Mutating a minibinder against a fungal glutathione S-transferase

The target is mitochondrial glutathione S-transferase 3 from Fungi incertae sedis: MVALLVPSEYGYVLGTATASALYLFSLAVKVGKARREANIPYPYVYAEKSEAEKDPKKNIFNCVQRVHQNSVEMFPIFQTLLLVGGLKYPEISSLSAGVFLLGRMVYASGYSTGDPSKRNRGAFSYLGLIGLLGTSSATIYSLLKN

The starting design is a 64-residue minibinder: RILLLSLFFFFFYFVFGELFDDLIDLEKELKEAKKNGKNGDDDDYKELKEQLEYILQVFLFFFF

Modelled complex:
């Protein structure tokens, strides 16, 4: 049996993971605000294309909704890689998570202007995920090797 | 080490700043909705109240 010893610096990993979850919730709040400003009733997820082309508020709602939906799609990937990689490499994993999250903040800021092309300003978030993939792979290898 | 601590505190500060701004916005919107006669039967009013209560609970847990 191999005992898993978690470094004390894993607190940074757990704190980062917790803060990122709260950030995701803040994105959901922003969707609600944009929905109310655009007068989009439940249960509709997006305004119709023809309406959004004519109403800037409906276009912004679609962009903000897309930010939240994309963030929900990325969250399980990010959280899994952070928590796994952080078991052996908490400092590098937390730094990689910081790069990812900063890129996601820039992605959200750019997209929420109503111009989808401005989301590409945050494409550097993928560097953070590459880092987390590396630390996770190294952690798994280290544990399997003994 | 200094860089890791700086990023960690910056991210926490940023996130709680965002939550505080959300709290202010939600309180303002809920007050305006009540003024316009909205109540718990309205989907937007219900969501506003639920999100506001959740943020208040987050601040309570982290600071008390």
């Amino acid at each position: 049996m191999v005992a898993l010893l978690v470094p004390s610096e894993y607190g940074y990993v757990l704190g980062t993971a917790t803060a990122s979850a709260l950030y995701l919730f803040s994105l959901a709040v922003k969707v609600g605000k944009a929905r109310r400003e655009a007068n989009i009733p439940y249960p509709y997820v997006y305004a119709e294309k023809s309406e959004a082309e004519k109403d800037p508020k409906k276009n912004i709602f679609n962009c903000v909704q897309r930010v939240h939906q994309n963030s929900v799609e990325m969250f399980p990937i990010f959280q899994t890689l952070l928590l796994v990689g952080g078991l052996k490499y908490p400092e590098i994993s937390s730094l990689s998570a910081g790069v990812f999250l900063l890129g996601r903040m820039v992605y959200a800021s750019g997209y929420s202007t109503g111009d989808p092309s401005k989301r590409n300003r945050g494409a550097f978030s993928y560097l953070g995920l590459i880092g987390l993939l590396g630390t996770s792979s190294a952690t798994i290898y280290s544990l399997l090797k003994n | 080490r200094i860089l890791l601590l700086s990023l960690f505190f910056f991210f926490f500060y940023f996130v709680f700043g965002e939550l505080f701004d959300d709290l202010i916005d939600l309180e303002k919107e809920l007050k305006e909705a009540k003024k316009n006669g909205k109540n718990g039967d309205d989907d937007d009013y219900k969501e506003l109240k639920e999100q506001l209560e959740y943020i208040l609970q987050v601040f309570l847990f982290f600071f008390f």

The site is mostly helical. Target residues Y12, G15, A19, L22, Y23 and F25 form a largely nonpolar surface with L95, L101, L102 and M105, while target K30, K33 and R36 form a basic patch. The binder's first helix runs along both regions, and its second lies against target L22, F25, R36 and Y42. All structures and effects here come from computation rather than experiment.

The first step, V15L with Y54F, is predicted to be neutral. On the first helix, the longer leucine keeps target L22 and Y23 and adds A19; on the second, phenylalanine keeps target F25 and adds L22. Binder F14, F16 and L19 lose contacts, perhaps cancelling these gains. The starting design remains the running best, which changes only when a step improves on it.

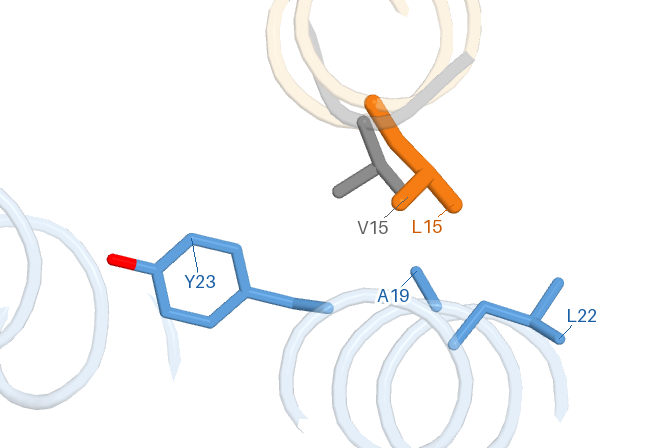
V15L is shown with the old side chain in gray, the new one in orange, and target A19, L22 and Y23 in blue. In every panel, a dashed line is a polar contact in that particular model; the text follows the consensus of the predictions, so the two can differ.

F12W, in the first helix, is predicted to boost binding. Phenylalanine touches target G15 and A19, whereas tryptophan also reaches T18 and L22 and forms a hydrogen bond to the G15 backbone. The target's small glycine and alanine probably leave room for the larger ring, which brings an NH donor that phenylalanine lacks. The mutation is carried forward.

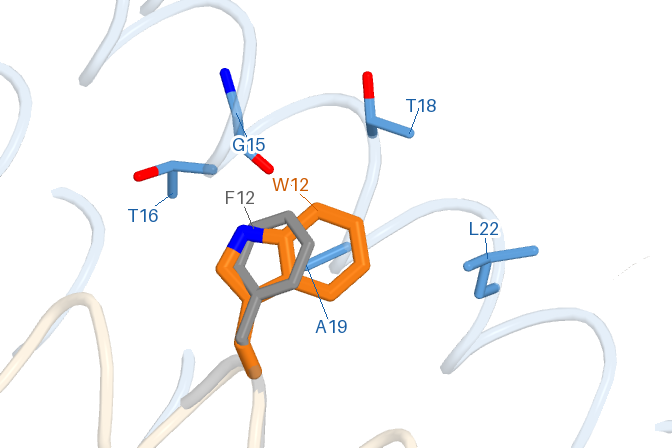
F12W is shown with target G15, T18, A19 and L22.

Pairing F11L with D44N is predicted to be harmless, but brings no gain and is set aside. Leucine retains target L101 and M105 while giving up A19, S20 and Y23, so the ring's broader reach seems dispensable. In the second helix, asparagine rests against target R36 as aspartate does.

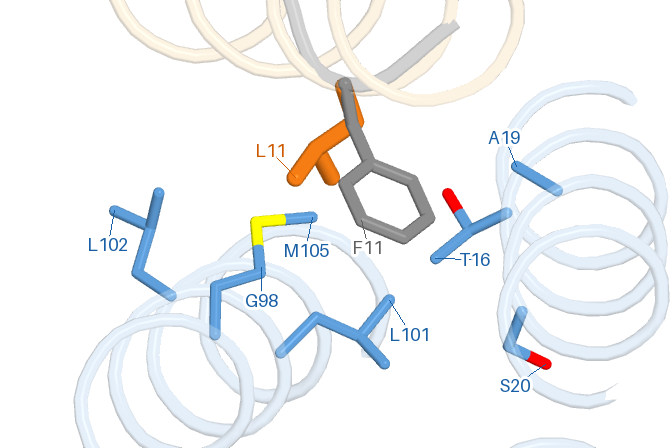
F11L is shown with target A19, S20, L101 and M105.

E18D with D22I is predicted to diminish binding sharply. The shorter acid at binder position 18 keeps its salt bridge to target K30 and gains a hydrogen bond to S26. Isoleucine touches target S26 and V29 but cannot reproduce aspartate's hydrogen bond to S26 or salt bridge to K30. Losing that polar pairing is a plausible cost, though either mutation may contribute.

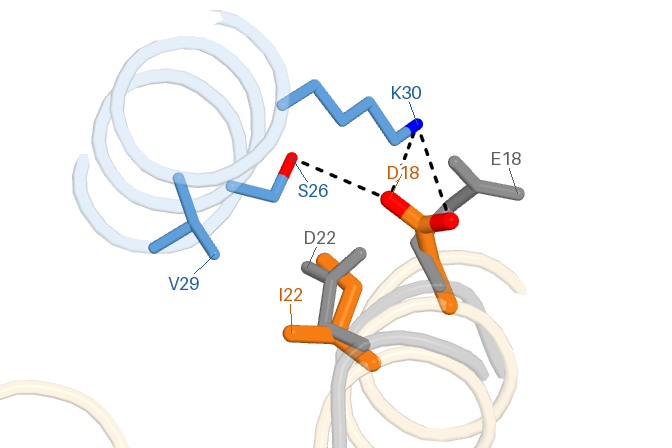
E18D and D22I are shown with target S26, V29 and K30.

With F8V and Q51E, the design is far less likely to bind, by the model. In the running best, binder F8 covers target Y12 and G15, and binder Q51 lies against target F25 and V29. The mutant cannot be placed reliably, so it is only an inference that valine is too small or that glutamate's charge suits its nonpolar neighbors poorly.

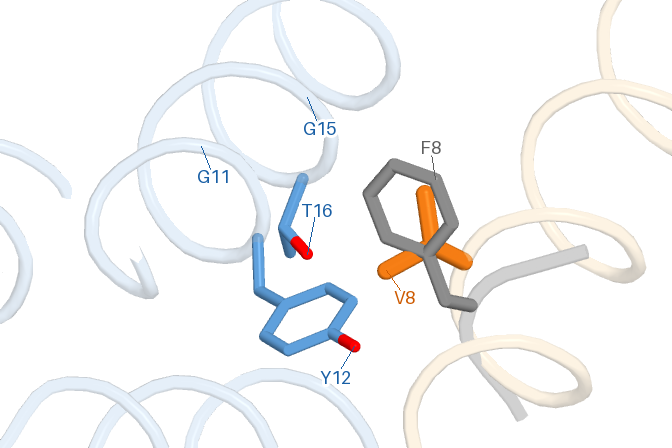
F8V is shown with target G11, Y12, G15 and T16.

The combination of L7F and E47K is predicted to be harmful. Phenylalanine extends the first helix's contact from target G98 to L101 and L102. On the second helix, however, glutamate's salt bridge to target R36 and hydrogen bond to Y42 disappear, and lysine only grazes Y42. Reversing the charge near an arginine probably outweighs the added packing.

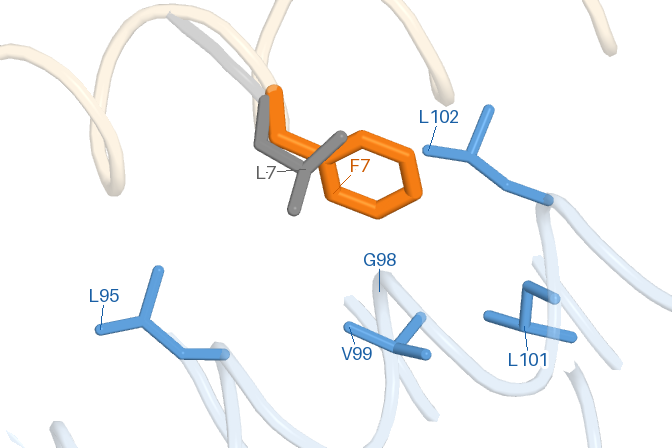
L7F is shown with target G98, L101 and L102.

Next, L26K with Y54F is predicted to be deleterious. Binder position 26 trades packing against target V29 for a positive charge near target R36, which loses its salt bridge to binder E47. Phenylalanine again touches target L22 as well as F25. Since Y54F was tolerated in an earlier pair, repulsion from the lysine is the likelier cause.

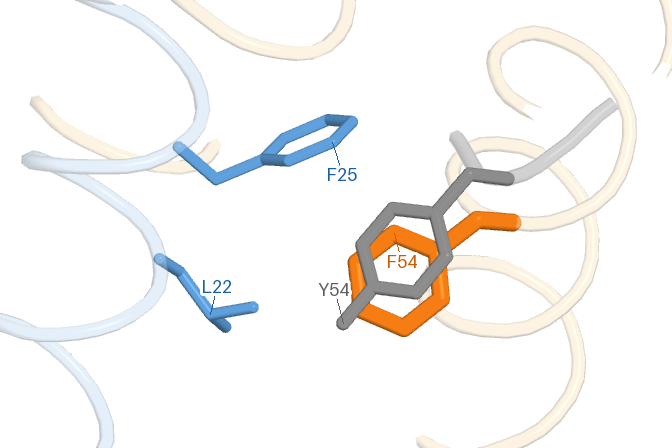
Y54F is shown with target L22 and F25.

L19Y alone is predicted to diminish binding greatly. Leucine sits against target L22 from the middle of the first helix, and the tyrosine variant yields no trustworthy arrangement of the complex. A bulky ring with a polar tip may simply not fit here.

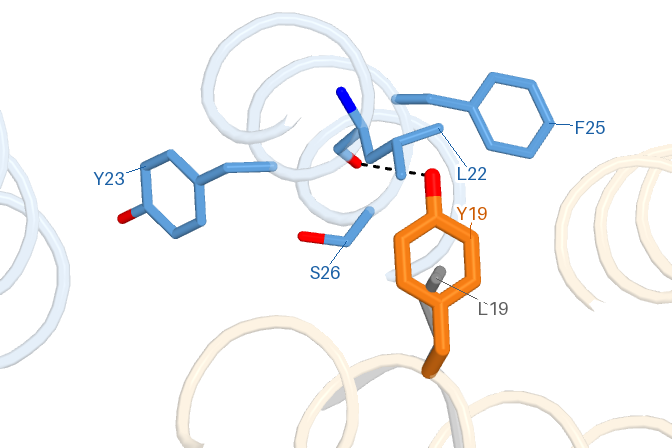
L19Y is shown with target L22, Y23, F25 and S26.

F11L returns alongside F64P, and this step is predicted to be beneficial. Leucine again keeps only target L101 and M105, while the binder's terminal residue 64 has no lasting contact in either form. Binder D25 gains packing against target K33, but the contacts do not clearly explain why this pair outperforms F11L with D44N. Both mutations join the running best.

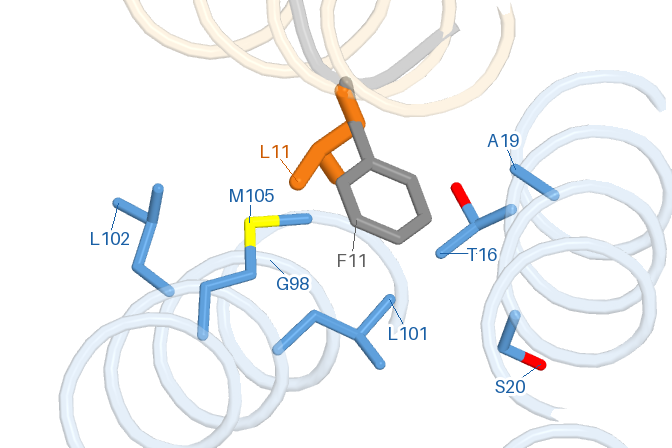
F11L is shown with target A19, S20, L101 and M105.

D44N with Q51E, both in the second helix, is predicted to diminish binding. Asparagine stays against target R36, but glutamate at position 51 keeps only target V29 and loses F25; binder D43 also leaves target Y42. A charged side chain may be a poorer partner than glutamine for the aromatic ring.

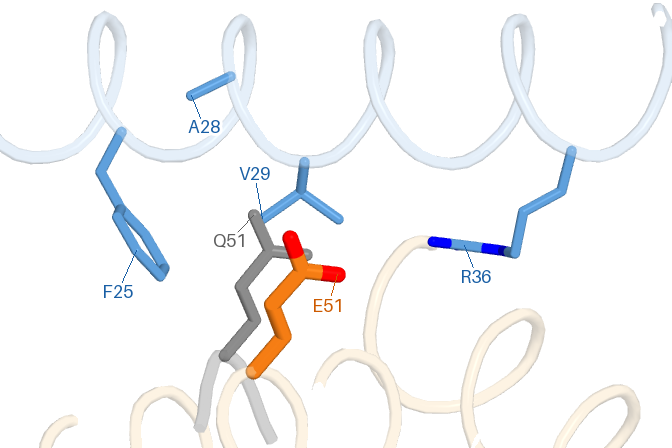
Q51E is shown with target F25, A28, V29 and R36.

Together, F8V and E18D are predicted to be strongly deleterious. Valine reaches target Y12 but no longer G15, while aspartate keeps the bridge to target K30 and again bonds to S26. Binder L3, L19 and D25 also lose packing contacts. A large ring may be needed to fill the space over glycine, but each mutation has now appeared in two severe setbacks without being tested alone.

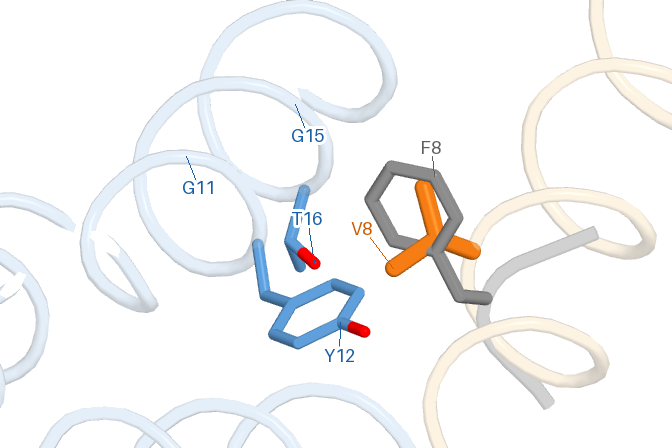
F8V is shown with target G11, Y12, G15 and T16.

V58W makes the design less likely to bind, by the model. From the second helix, tryptophan keeps valine's contact with target L22 and adds F25, while binder D25 loses its packing against target K33. The ring may crowd this spot: touching more of the target need not mean fitting it better.

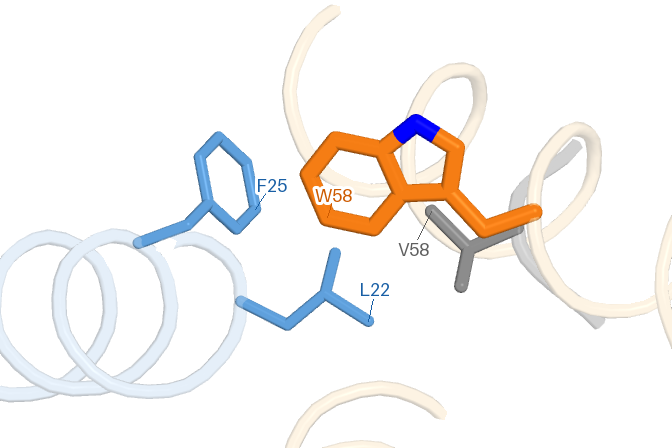
V58W is shown with target L22 and F25.

D22I with Q51E is predicted to be harmful. Isoleucine lies against target S26, V29 and K30 without aspartate's hydrogen bond or salt bridge. Glutamate again loses target F25, and its new salt bridge to target R36 apparently does not make up for the losses.

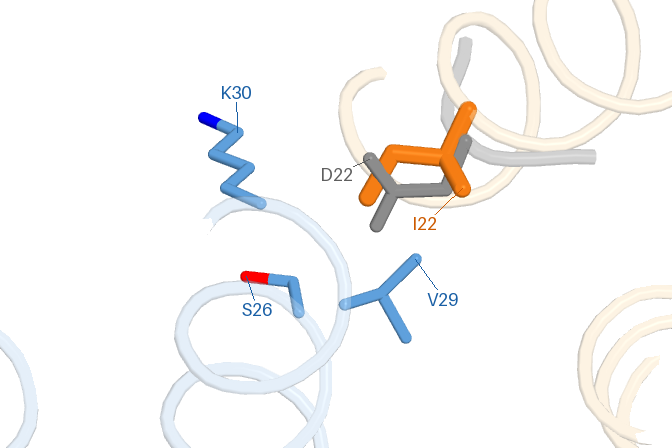
D22I is shown with target S26, V29 and K30.

Y13F is predicted to be neutral and is not kept. Neither ring at this first-helix position makes a persistent contact with the target, which probably explains why removing the hydroxyl matters so little.

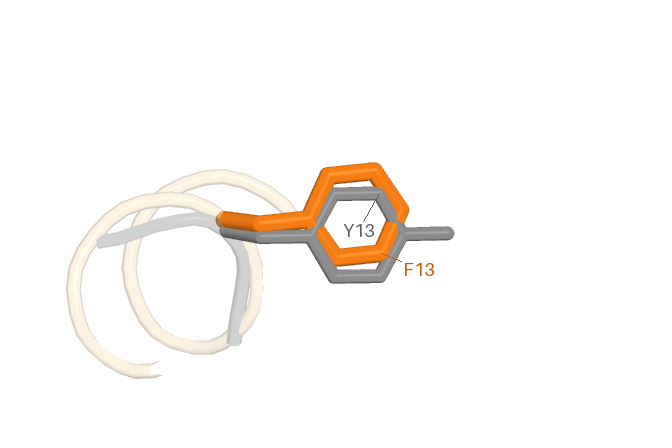
Y13F is shown with no target residue near enough to draw.

R1G with L4S, at the binder's N-terminus, is predicted to be helpful. Arginine's salt bridge to target E91 gives way to a hydrogen bond from the glycine backbone. Serine keeps leucine's contacts with target Y12 and E91, drops S94, and adds its own hydrogen bond to E91. Small residues offering donors may suit this acidic edge, though their separate effects are unknown. Both are carried forward.

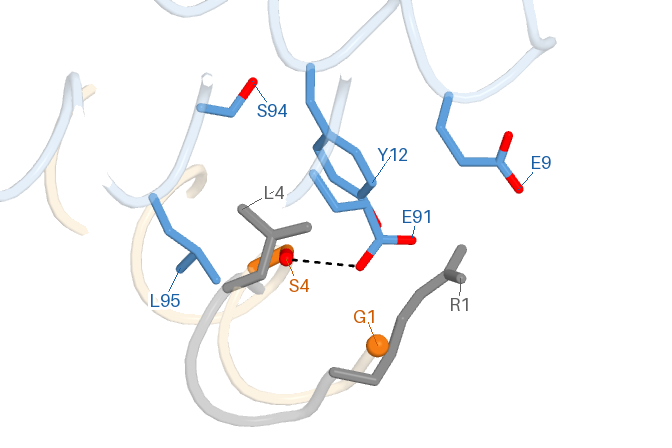
R1G and L4S are shown with target Y12, E91, S94 and L95.

L3H with F14L is predicted to leave binding about the same, so neither is adopted. Histidine gives up leucine's contact with target L95, and leucine at position 14 keeps target M105 but loses Y23. Binder E18 now touches target Y23 and nearby packing rearranges, which may compensate.

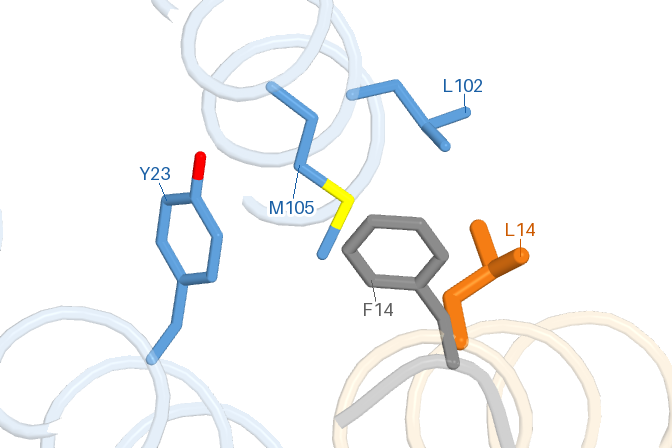
F14L is shown with target Y23, L102 and M105.

The pair L5H and K28E is predicted to be neutral. Histidine rests against target Y12 as leucine does, and binder position 28 stays out of steady contact with either charge. Binder S4 loses its hydrogen bond to target E91, suggesting that this bond is not essential. The running best is unchanged.

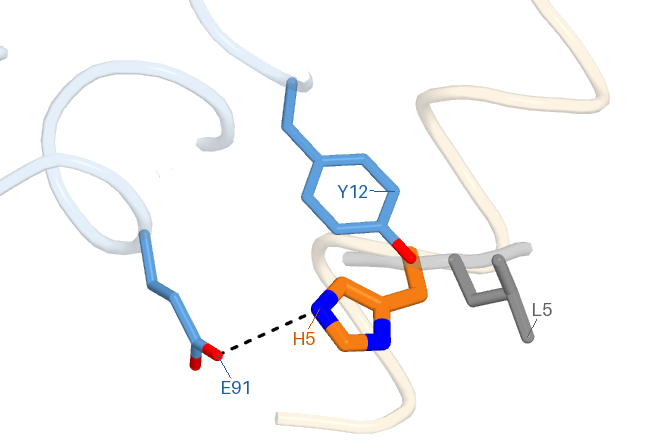
L5H is shown with target Y12 and E91.

The best design overall carries R1G, L4S, F11L, F12W and F64P. Its interface is modelled with confidence, and it is predicted to be far more likely to bind than the starting design.

Its sequence is: GILSLSLFFFLWYFVFGELFDDLIDLEKELKEAKKNGKNGDDDDYKELKEQLEYILQVFLFFFP

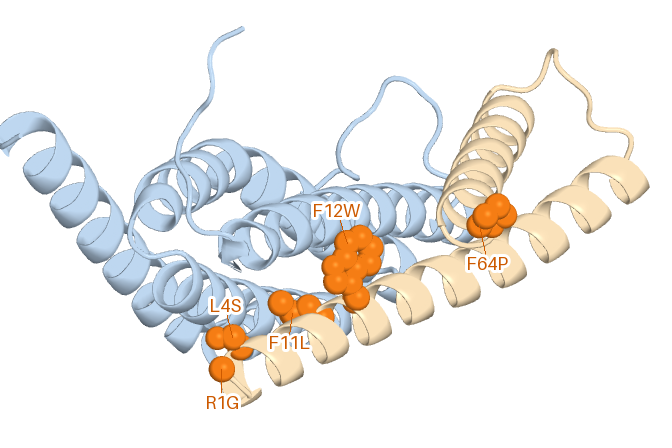
The final complex is shown with the target in pale blue, the binder in pale orange, and side chains that differ from the start as orange spheres.

The predictions favor a binder whose first helix is hydrophobic over the target's nonpolar surface and acidic beside its basic patch. The clearest single gain is tryptophan at binder position 12, covering target G15 and A19 and bonding to the backbone. Binder positions 19 and 58, both against target L22, do better with leucine and valine than with the large aromatics tried. Evidence from paired mutations supports keeping binder F8 over target G15, binder E18 and D22 at target K30, binder E47 at target R36, and an uncharged Q51 against target F25. Leucine suffices at binder position 11, and glycine and serine at positions 1 and 4 together suit target E91. The predictions argue against placing positive charge near target R36, replacing the acid at binder position 22 with a hydrophobic residue, and shortening the side chains at binder positions 8 and 18.